The target is a bacterial acyl-CoA thioesterase, an enzyme that hydrolyses acyl-CoA thioesters. Its site is a patch of strands bordered by loops and a short helical segment, and the binder is a 64-residue minibinder.

Target sequence: MDLDLSRGVASSTHLIMPDDTNPLGSLFGGRAVEWMDIAAGLAAIRLCAHHCVTASIERLDFRVPVRWGQVAVVEAQVIGVGRTSMQVQVNMYREDPKTGQRELCTRGLFHMVALDDKGKPTPVLSAPAEGERV

Starting binder: DEEFDEEELARFGLDPEQMRDVVRYLRRRLGPRRARRILRRYYESLRRRGFPGLSFEEFLELVE

Predicted starting complex, target first:
């Protein structure tokens, strides 16, 4: 069985709500991380078909603020695989709704761990038992 | 007389032309049902910040 990292992807689109922002209208960093974490988890699950948890987040950079009324796109891609772990690169872009042009706003590296049905780390390359895939 | 005059809209950071571009984008990318649900959430979020007394229907007329 060959491991194809291209399957380990997820994307989501967000209209930034006023409730997602501070009083000056800039997106809370915690809200961005929540979206990025969800995307990282989906990318990991799509790659390995196990339940996954976030073990750590490395080098989270907030480069460009995103404001309410703007569109953010979150894209996650598995870029590395260890025995029980995966490294997921997650980028959040601000996308111009008229032209589709994107500017990188936030980037992070999410370390995800595959779990068996008992909540213990399990090899990424192991095939889940039929009942474990849910 | 209108509660959403240009000064009030600007205070809430709302540019109707830019928002119309967002609405068109959301409909194309996500379909009309999901786009409407997102717009209702956006409207309700504006209202919680004190946005003027537009109904949701009036808000849609402004941005569609």
């Amino acid at each position: 069985m060959d491991l194809d990292l291209s399957r380990g992807v997820a994307s989501s689109t967000h209209l930034i709500m006023p409730d997602d922002t501070n009083p000056l209208g800039s997106l809370f960093g915690g809200r961005a991380v929540e979206w990025m974490d969800i995307a990282a988890g989906l990318a990991a699950i799509r790659l390995c078909a196990h339940h996954c948890v976030t073990a750590s987040i490395e080098r989270l950079d907030f480069r460009v603020p995103v404001r309410w009324g703007q569109v953010a796109v979150v894209e996650a891609q598995v870029i590395g695989v260890g025995r029980t772990s995966m490294q997921v690169q997650v980028n959040m872009y601000r996308e111009d709704p008229k032209t589709g042009q994107r500017e990188l706003c936030t980037r992070g590296l999410f370390h995800m761990v595959a779990l068996d049905d008992k909540g213990k780390p399990t090899p990424v390359l192991s095939a889940p038992a039929e009942g474990e895939r849910v | 007389d209108e509660e959403f005059d240009e000064e009030e809209l600007a205070r809430f950071g709302l540019d109707p032309e830019q928002m119309r571009d967002v609405v068109r984008y959301l409909r194309r990318r996500l379909g009309p049902r999901r786009a409407r649900r997102i717009l209702r959430r956006y409207y309700e979020s504006l209202r919680r910040r004190g946005f003027p007394g537009l109904s949701f229907e009036e808000f849609l007329e402004l941005v569609e």

The binder's second helix lays Asp21, Val22, Tyr25 and Arg29 over target Thr13, Leu15, Val71, Glu95, Pro97 and Lys98. Its third helix presents Ile38, Arg41, Tyr42, Ser45, Leu46, Arg48 and Arg49, mainly to target Leu15, Met17, Pro18, Asp19 and Trp68. All structures and binding changes here are computational predictions, not experimental observations. Swaps always refer to binder residues, and the starting binder is the first running best.

## Design 1

The model says Asp21→Glu/Arg49→Glu greatly weakens the interface. Asp21 rests against target Pro97 and Lys98, while Arg49 touches Pro18 and Trp68 and hydrogen-bonds to the backbone of Pro18, Thr21 and Asn22. The variant cannot be placed reliably. Glutamate cannot donate those bonds and brings negative charge near target Asp19, a plausible cost, though neither swap is tested alone.

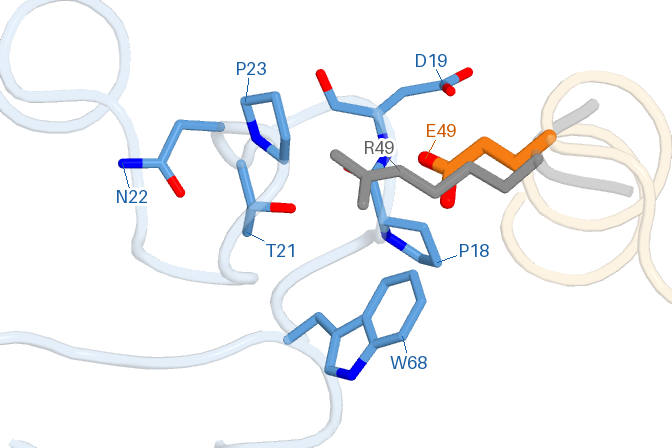
Arg49→Glu overlaid on the earlier pose near target Pro18, Thr21, Asn22 and Trp68, with the old side chain gray, the new one orange and target residues blue. Only one of the repeated predictions is pictured each time, with dashes for its possible hydrogen bonds; the text follows the consensus of the predictions, so the two can differ.

## Design 2

Predicted binding places Leu14→Ile/Ile38→Val above the running best. In the third helix, the smaller Val38 keeps the contact with target Leu15. Loop residue 14, previously without a steady partner, now reaches target Trp68, as does Tyr42, while Arg49 lets go of it. Better nonpolar cover of that ring may explain the gain. Both swaps carry forward.

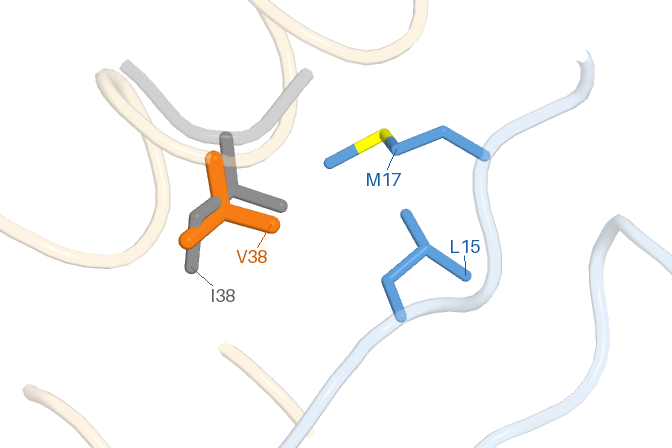
Ile38→Val beside target Leu15 and Met17.

## Design 3

If the binder takes on Tyr42→Asn/Ser45→Thr, its engagement will likely be severely impaired. Tyr42 spans target Leu15, Met17, Pro18, Trp68 and Gly69, and Ser45 touches Pro18 and hydrogen-bonds to Asp19. No dependable binding arrangement emerges. A small polar asparagine probably cannot cover the tyrosine's greasy patch, although the branched threonine may contribute too.

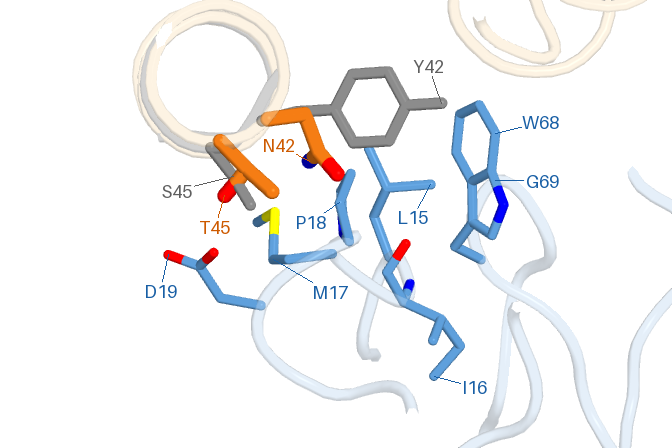
Tyr42→Asn/Ser45→Thr overlaid on the earlier pose, among target Leu15, Met17, Pro18, Asp19 and Trp68.

## Design 4

Following Gly13→Val, the modelled complex is far less stable. This loop glycine only grazes target Trp68, and valine finds no lasting partner. Binder Ile14, Tyr42 and Leu46 all lose Trp68, while Arg49 regains it. Glycine may permit a loop shape that valine resists, so the swap seems to act through its neighbours.

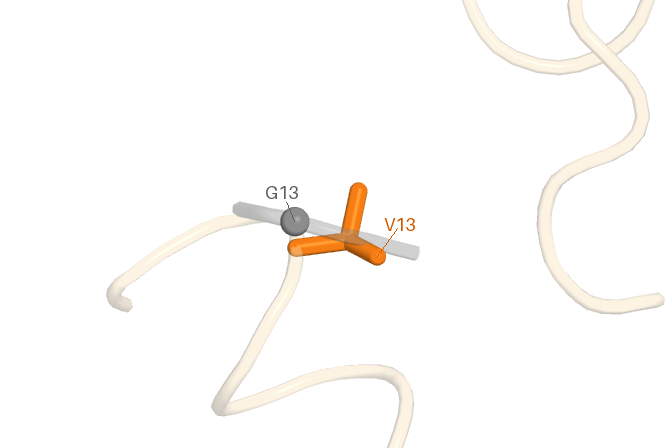
Gly13→Val, with no target residue near enough to draw.

## Design 5

The model says Ser45→Gln/Arg49→Leu strengthens the interface. Gln45 reaches target Met17, Pro18 and Asp19, keeping serine's hydrogen bond to the Asp19 backbone but not the one to its side chain. Leu49 stays against Pro18 and gives up arginine's hydrogen bonds to Pro18 and Thr21.

Elsewhere, binder Ile14 loses Trp68, Val22 loses Leu15 and Leu46 loses Pro18. A closer fit around Met17 and Pro18 may outweigh these losses, but neither swap can be credited separately. Both carry forward.

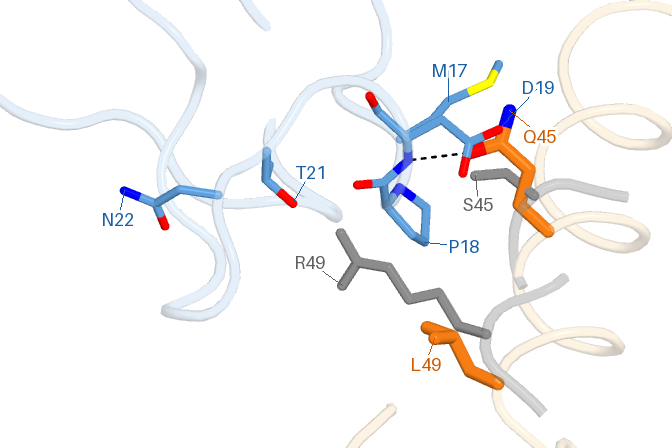
Ser45→Gln/Arg49→Leu beside target Met17, Pro18, Asp19 and Thr21.

## Design 6

Predicted binding puts Leu26→Asn far below the running best. Leu26, in the second helix, leans on target Leu15, and with asparagine the model finds no convincing complex. Burying a polar amide against leucine is probably costly, and asparagine also supports helices less well.

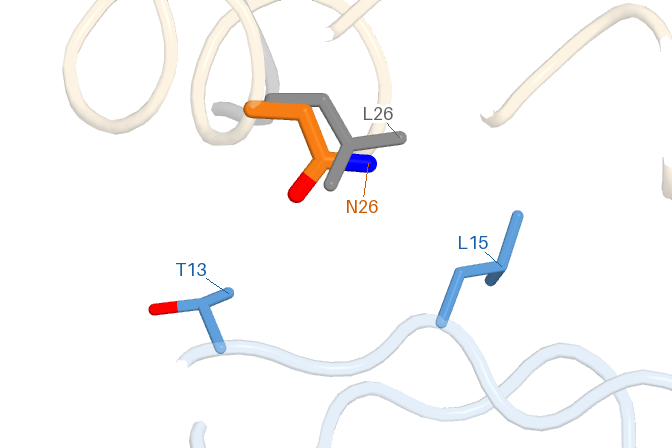
Leu26→Asn overlaid on the earlier pose, near target Thr13 and Leu15.

## Design 7

With Tyr25→Asn/Arg29→His, engagement is expected to be badly impaired. Tyr25 lies across target Thr13, Val71, Glu95 and Pro97 and hydrogen-bonds to Glu95. Arg29 touches Val73, hydrogen-bonds to Thr13 and forms a salt bridge with Glu95, despite the like charge of target Arg102 nearby. The variant's position is uncertain. Both replacements are shorter and probably fall short of Glu95.

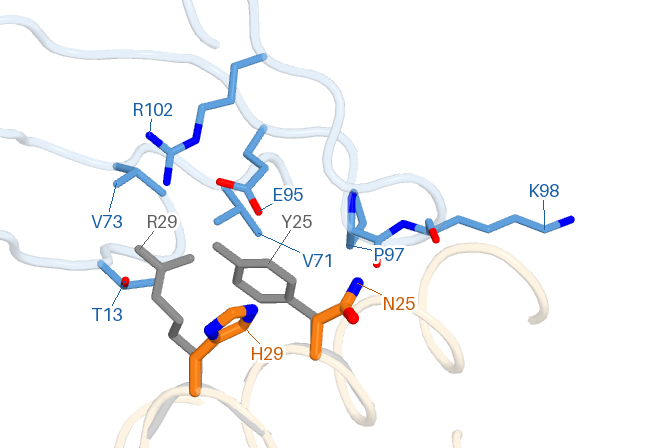
Tyr25→Asn/Arg29→His overlaid on the earlier pose, near target Thr13, Val71, Glu95, Pro97 and Arg102.

## Design 8

Following Val38→Tyr/Gln45→Asp, the predicted complex is much less stable. Val38 sits against target Leu15 and Met17, and Gln45 along Met17, Pro18 and Asp19; the variant has no trustworthy fit. Tyrosine may crowd the valine's space, and aspartate may repel Asp19. Either could account for the drop.

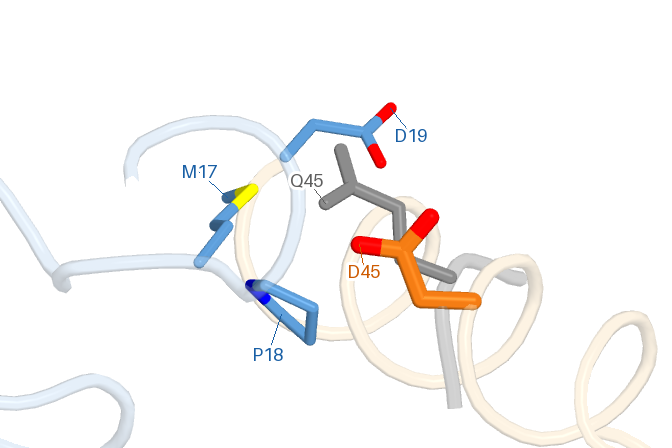
Gln45→Asp overlaid on the earlier pose, facing target Met17, Pro18 and Asp19.

## Design 9

The model says Leu26→Phe/Gln45→Tyr sharply weakens the interface. Aromatic rings replace the leucine against target Leu15 and the glutamine bonded to the Asp19 backbone, and the binder no longer docks reliably. Excess bulk is a reasonable suspicion at either position, but the pair does not show which matters.

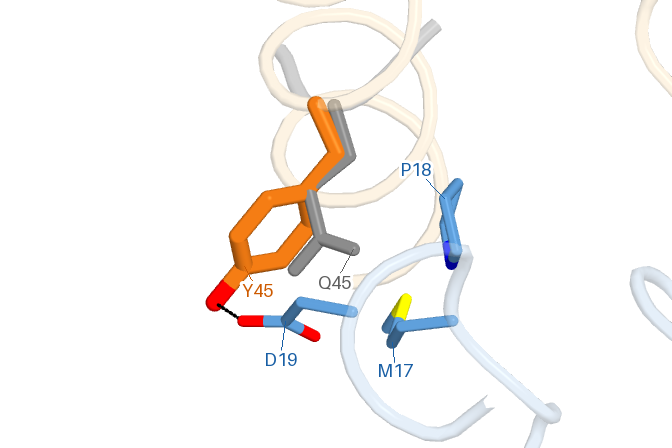
Gln45→Tyr near target Met17, Pro18 and Asp19.

## Design 10

On predicted binding, Gln45→His ranks far below the running best. The glutamine's contacts with target Met17, Pro18 and Asp19 give way to an uncertain placement. Histidine can hydrogen-bond too, so polarity alone seems insufficient: its rigid ring may not follow the surface as glutamine does.

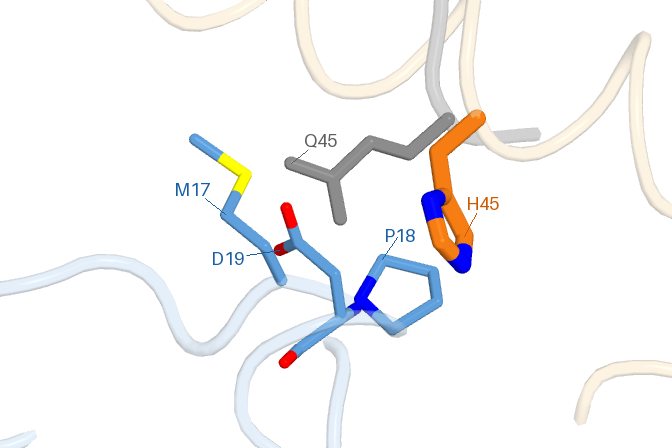
Gln45→His near target Met17, Pro18 and Asp19.

## Design 11

If the binder takes on Tyr42→Ile/Phe51→Arg, engagement will likely suffer heavily. Tyr42 covers the patch from target Leu15 to Trp68, whereas loop residue Phe51 has no steady target contact. The model cannot settle on a complex. Isoleucine is nonpolar but lacks the ring's breadth, and a new charge at 51 could also disturb the binder.

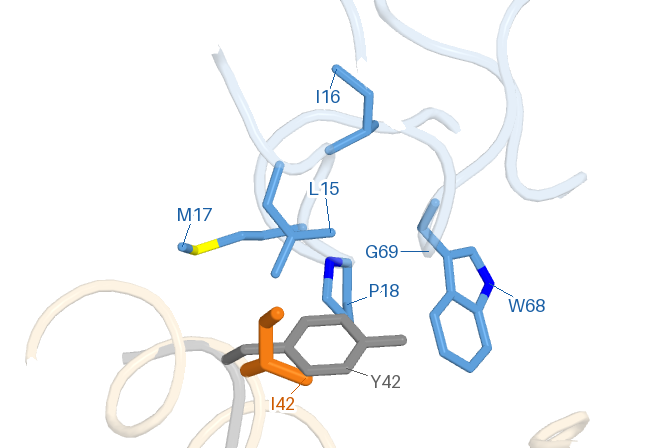
Tyr42→Ile overlaid on the earlier pose, among target Leu15, Met17, Pro18, Trp68 and Gly69.

## Design 12

Following Val38→Met, the modelled complex is less stable. Methionine keeps target Leu15 but loses Met17. Binder Tyr25 also loses Thr13, while Ile14 regains Trp68. The longer side chain may nudge the helices out of position, suggesting that this spot prefers a compact residue.

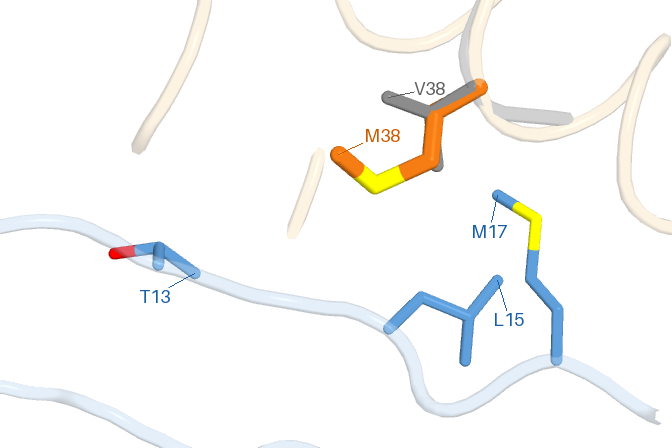
Val38→Met near target Thr13, Leu15 and Met17.

## Design 13

The model says Tyr42→His greatly weakens the interface. The tyrosine's broad contact with target Leu15, Met17, Pro18, Trp68 and Gly69 goes, and no credible docking replaces it. This single swap shows that position 42 matters by itself. Histidine is aromatic, but probably too small and polar for this patch.

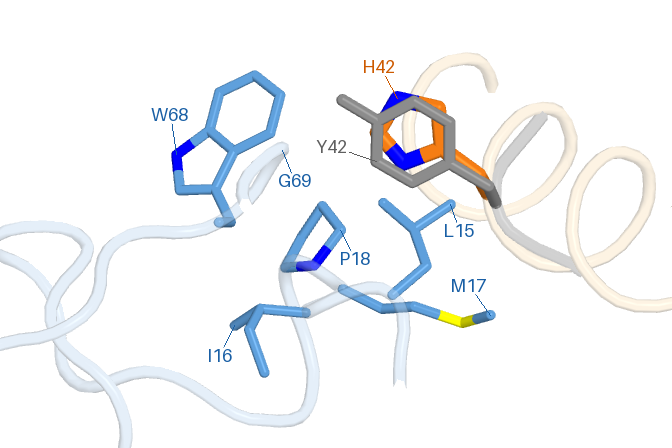
Tyr42→His overlaid on the earlier pose, among target Leu15, Met17, Pro18, Trp68 and Gly69.

## Design 14

Predicted binding places Tyr25→Lys/Leu46→Met far below the running best. Tyr25 covers target Val71 and Pro97 while bonding to Glu95, and Leu46 touches Trp68. The variant's placement is unreliable. Lysine could pair with Glu95 in principle but offers no flat ring, which may be the problem; methionine's share is unknown.

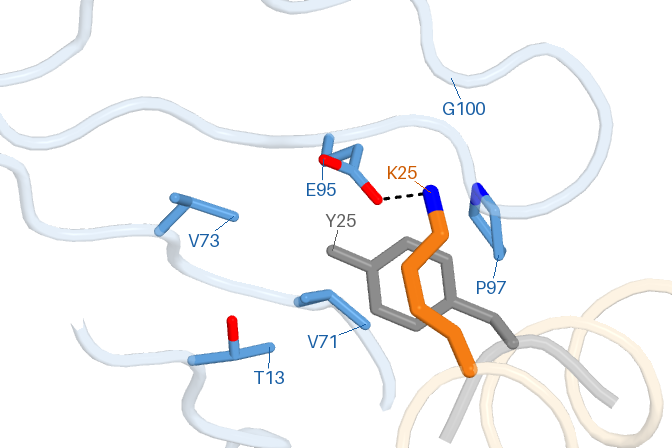
Tyr25→Lys near target Thr13, Val71, Glu95 and Pro97.

## Design 15

If the binder takes on Phe51→Leu, its engagement will likely be enhanced. Neither residue makes steady contact with the target from this loop, so the contacts do not explain the gain. An effect on the binder's own fold is possible. The swap carries forward.

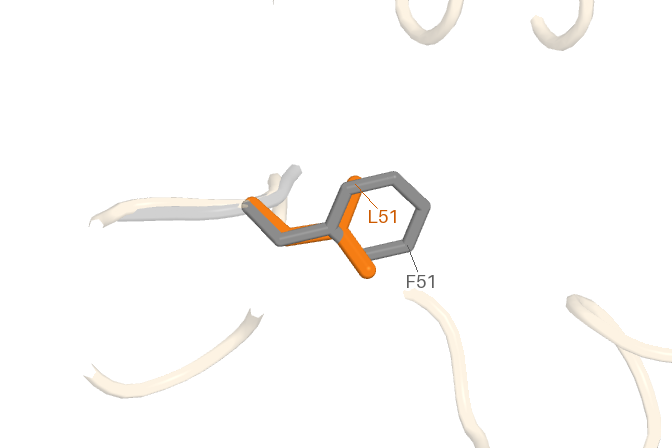
Phe51→Leu, with no target residue near enough to draw.

## Design 16

Following Tyr42→Ile/Leu49→Gln, the predicted complex is far less stable. Both original side chains touch target Pro18, and the variant cannot be positioned with confidence. Glutamine makes that contact site more polar, but every design lacking Tyr42 fares similarly, so the missing ring is the likelier cause.

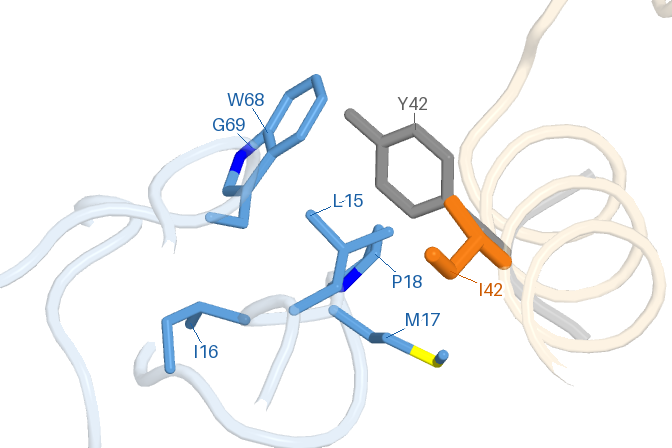
Tyr42→Ile overlaid on the earlier pose, near target Leu15, Met17, Pro18 and Trp68.

## Design 17

The model says Gln45→Met weakens the interface. In the running best, Gln45 hydrogen-bonds to both the backbone and side chain of target Asp19. Methionine still touches Pro18 and Asp19 but loses those bonds and Met17, and binder Arg48 loses its salt bridge with Asp19. A flexible chain seems to fit here, with the amide needed to hold Asp19 well.

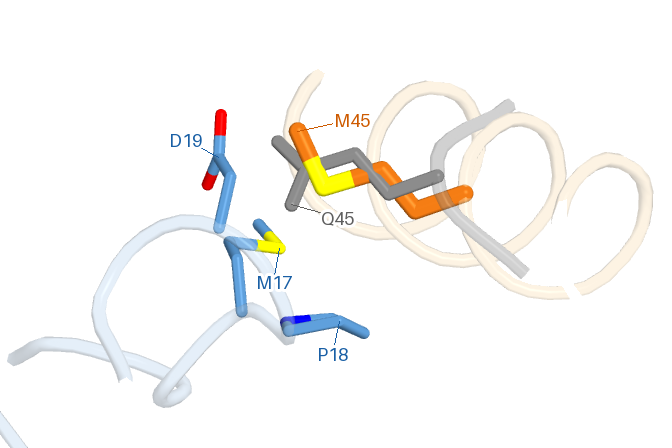
Gln45→Met beside target Met17, Pro18 and Asp19.

## What the target wants

The best overall is design 15, carrying Leu14→Ile/Ile38→Val/Ser45→Gln/Arg49→Leu/Phe51→Leu. Its predicted binding is far better than the start's, and its interface is modelled with confidence.

Final binder: DEEFDEEELARFGIDPEQMRDVVRYLRRRLGPRRARRVLRRYYEQLRRLGLPGLSFEEFLELVE

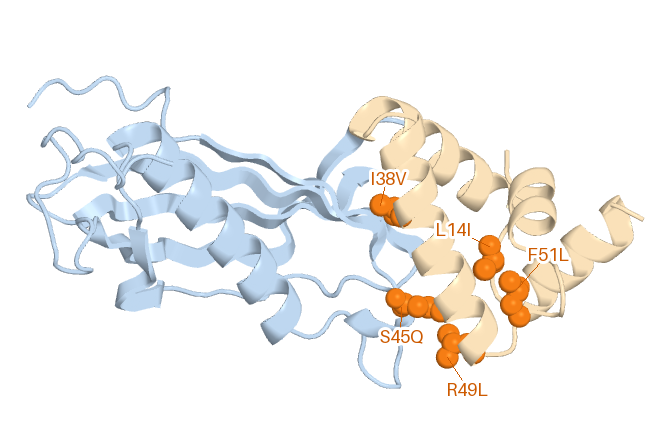
The final complex, with the target pale blue, the binder pale orange and side chains that differ from the start as orange spheres.

The predictions favor a nonpolar centre on target Leu15, Met17, Pro18 and Trp68. Binder Tyr42 spans it with a large ring, supported by Leu26 and compact Val38 at Leu15, Leu46 at Trp68 and Leu49 at Pro18.

They also favor polar anchors on either side. At target Asp19, Gln45 supplies a flexible hydrogen-bonding side chain and Arg48 a positive charge. At target Glu95, Tyr25 supplies a hydrogen bond while covering Val71 and Pro97, and Arg29 adds a salt bridge, though these two are only changed within paired swaps. In the loops, the model prefers glycine to valine at 13 and leucine to phenylalanine at 51.

Single swaps argue against asparagine at 26, methionine at 38, histidine at 42, and histidine or methionine at 45. Paired swaps suggest, less firmly, avoiding acidic residues near target Asp19, bulky rings at 26, 38 or 45, and the loss of Tyr25.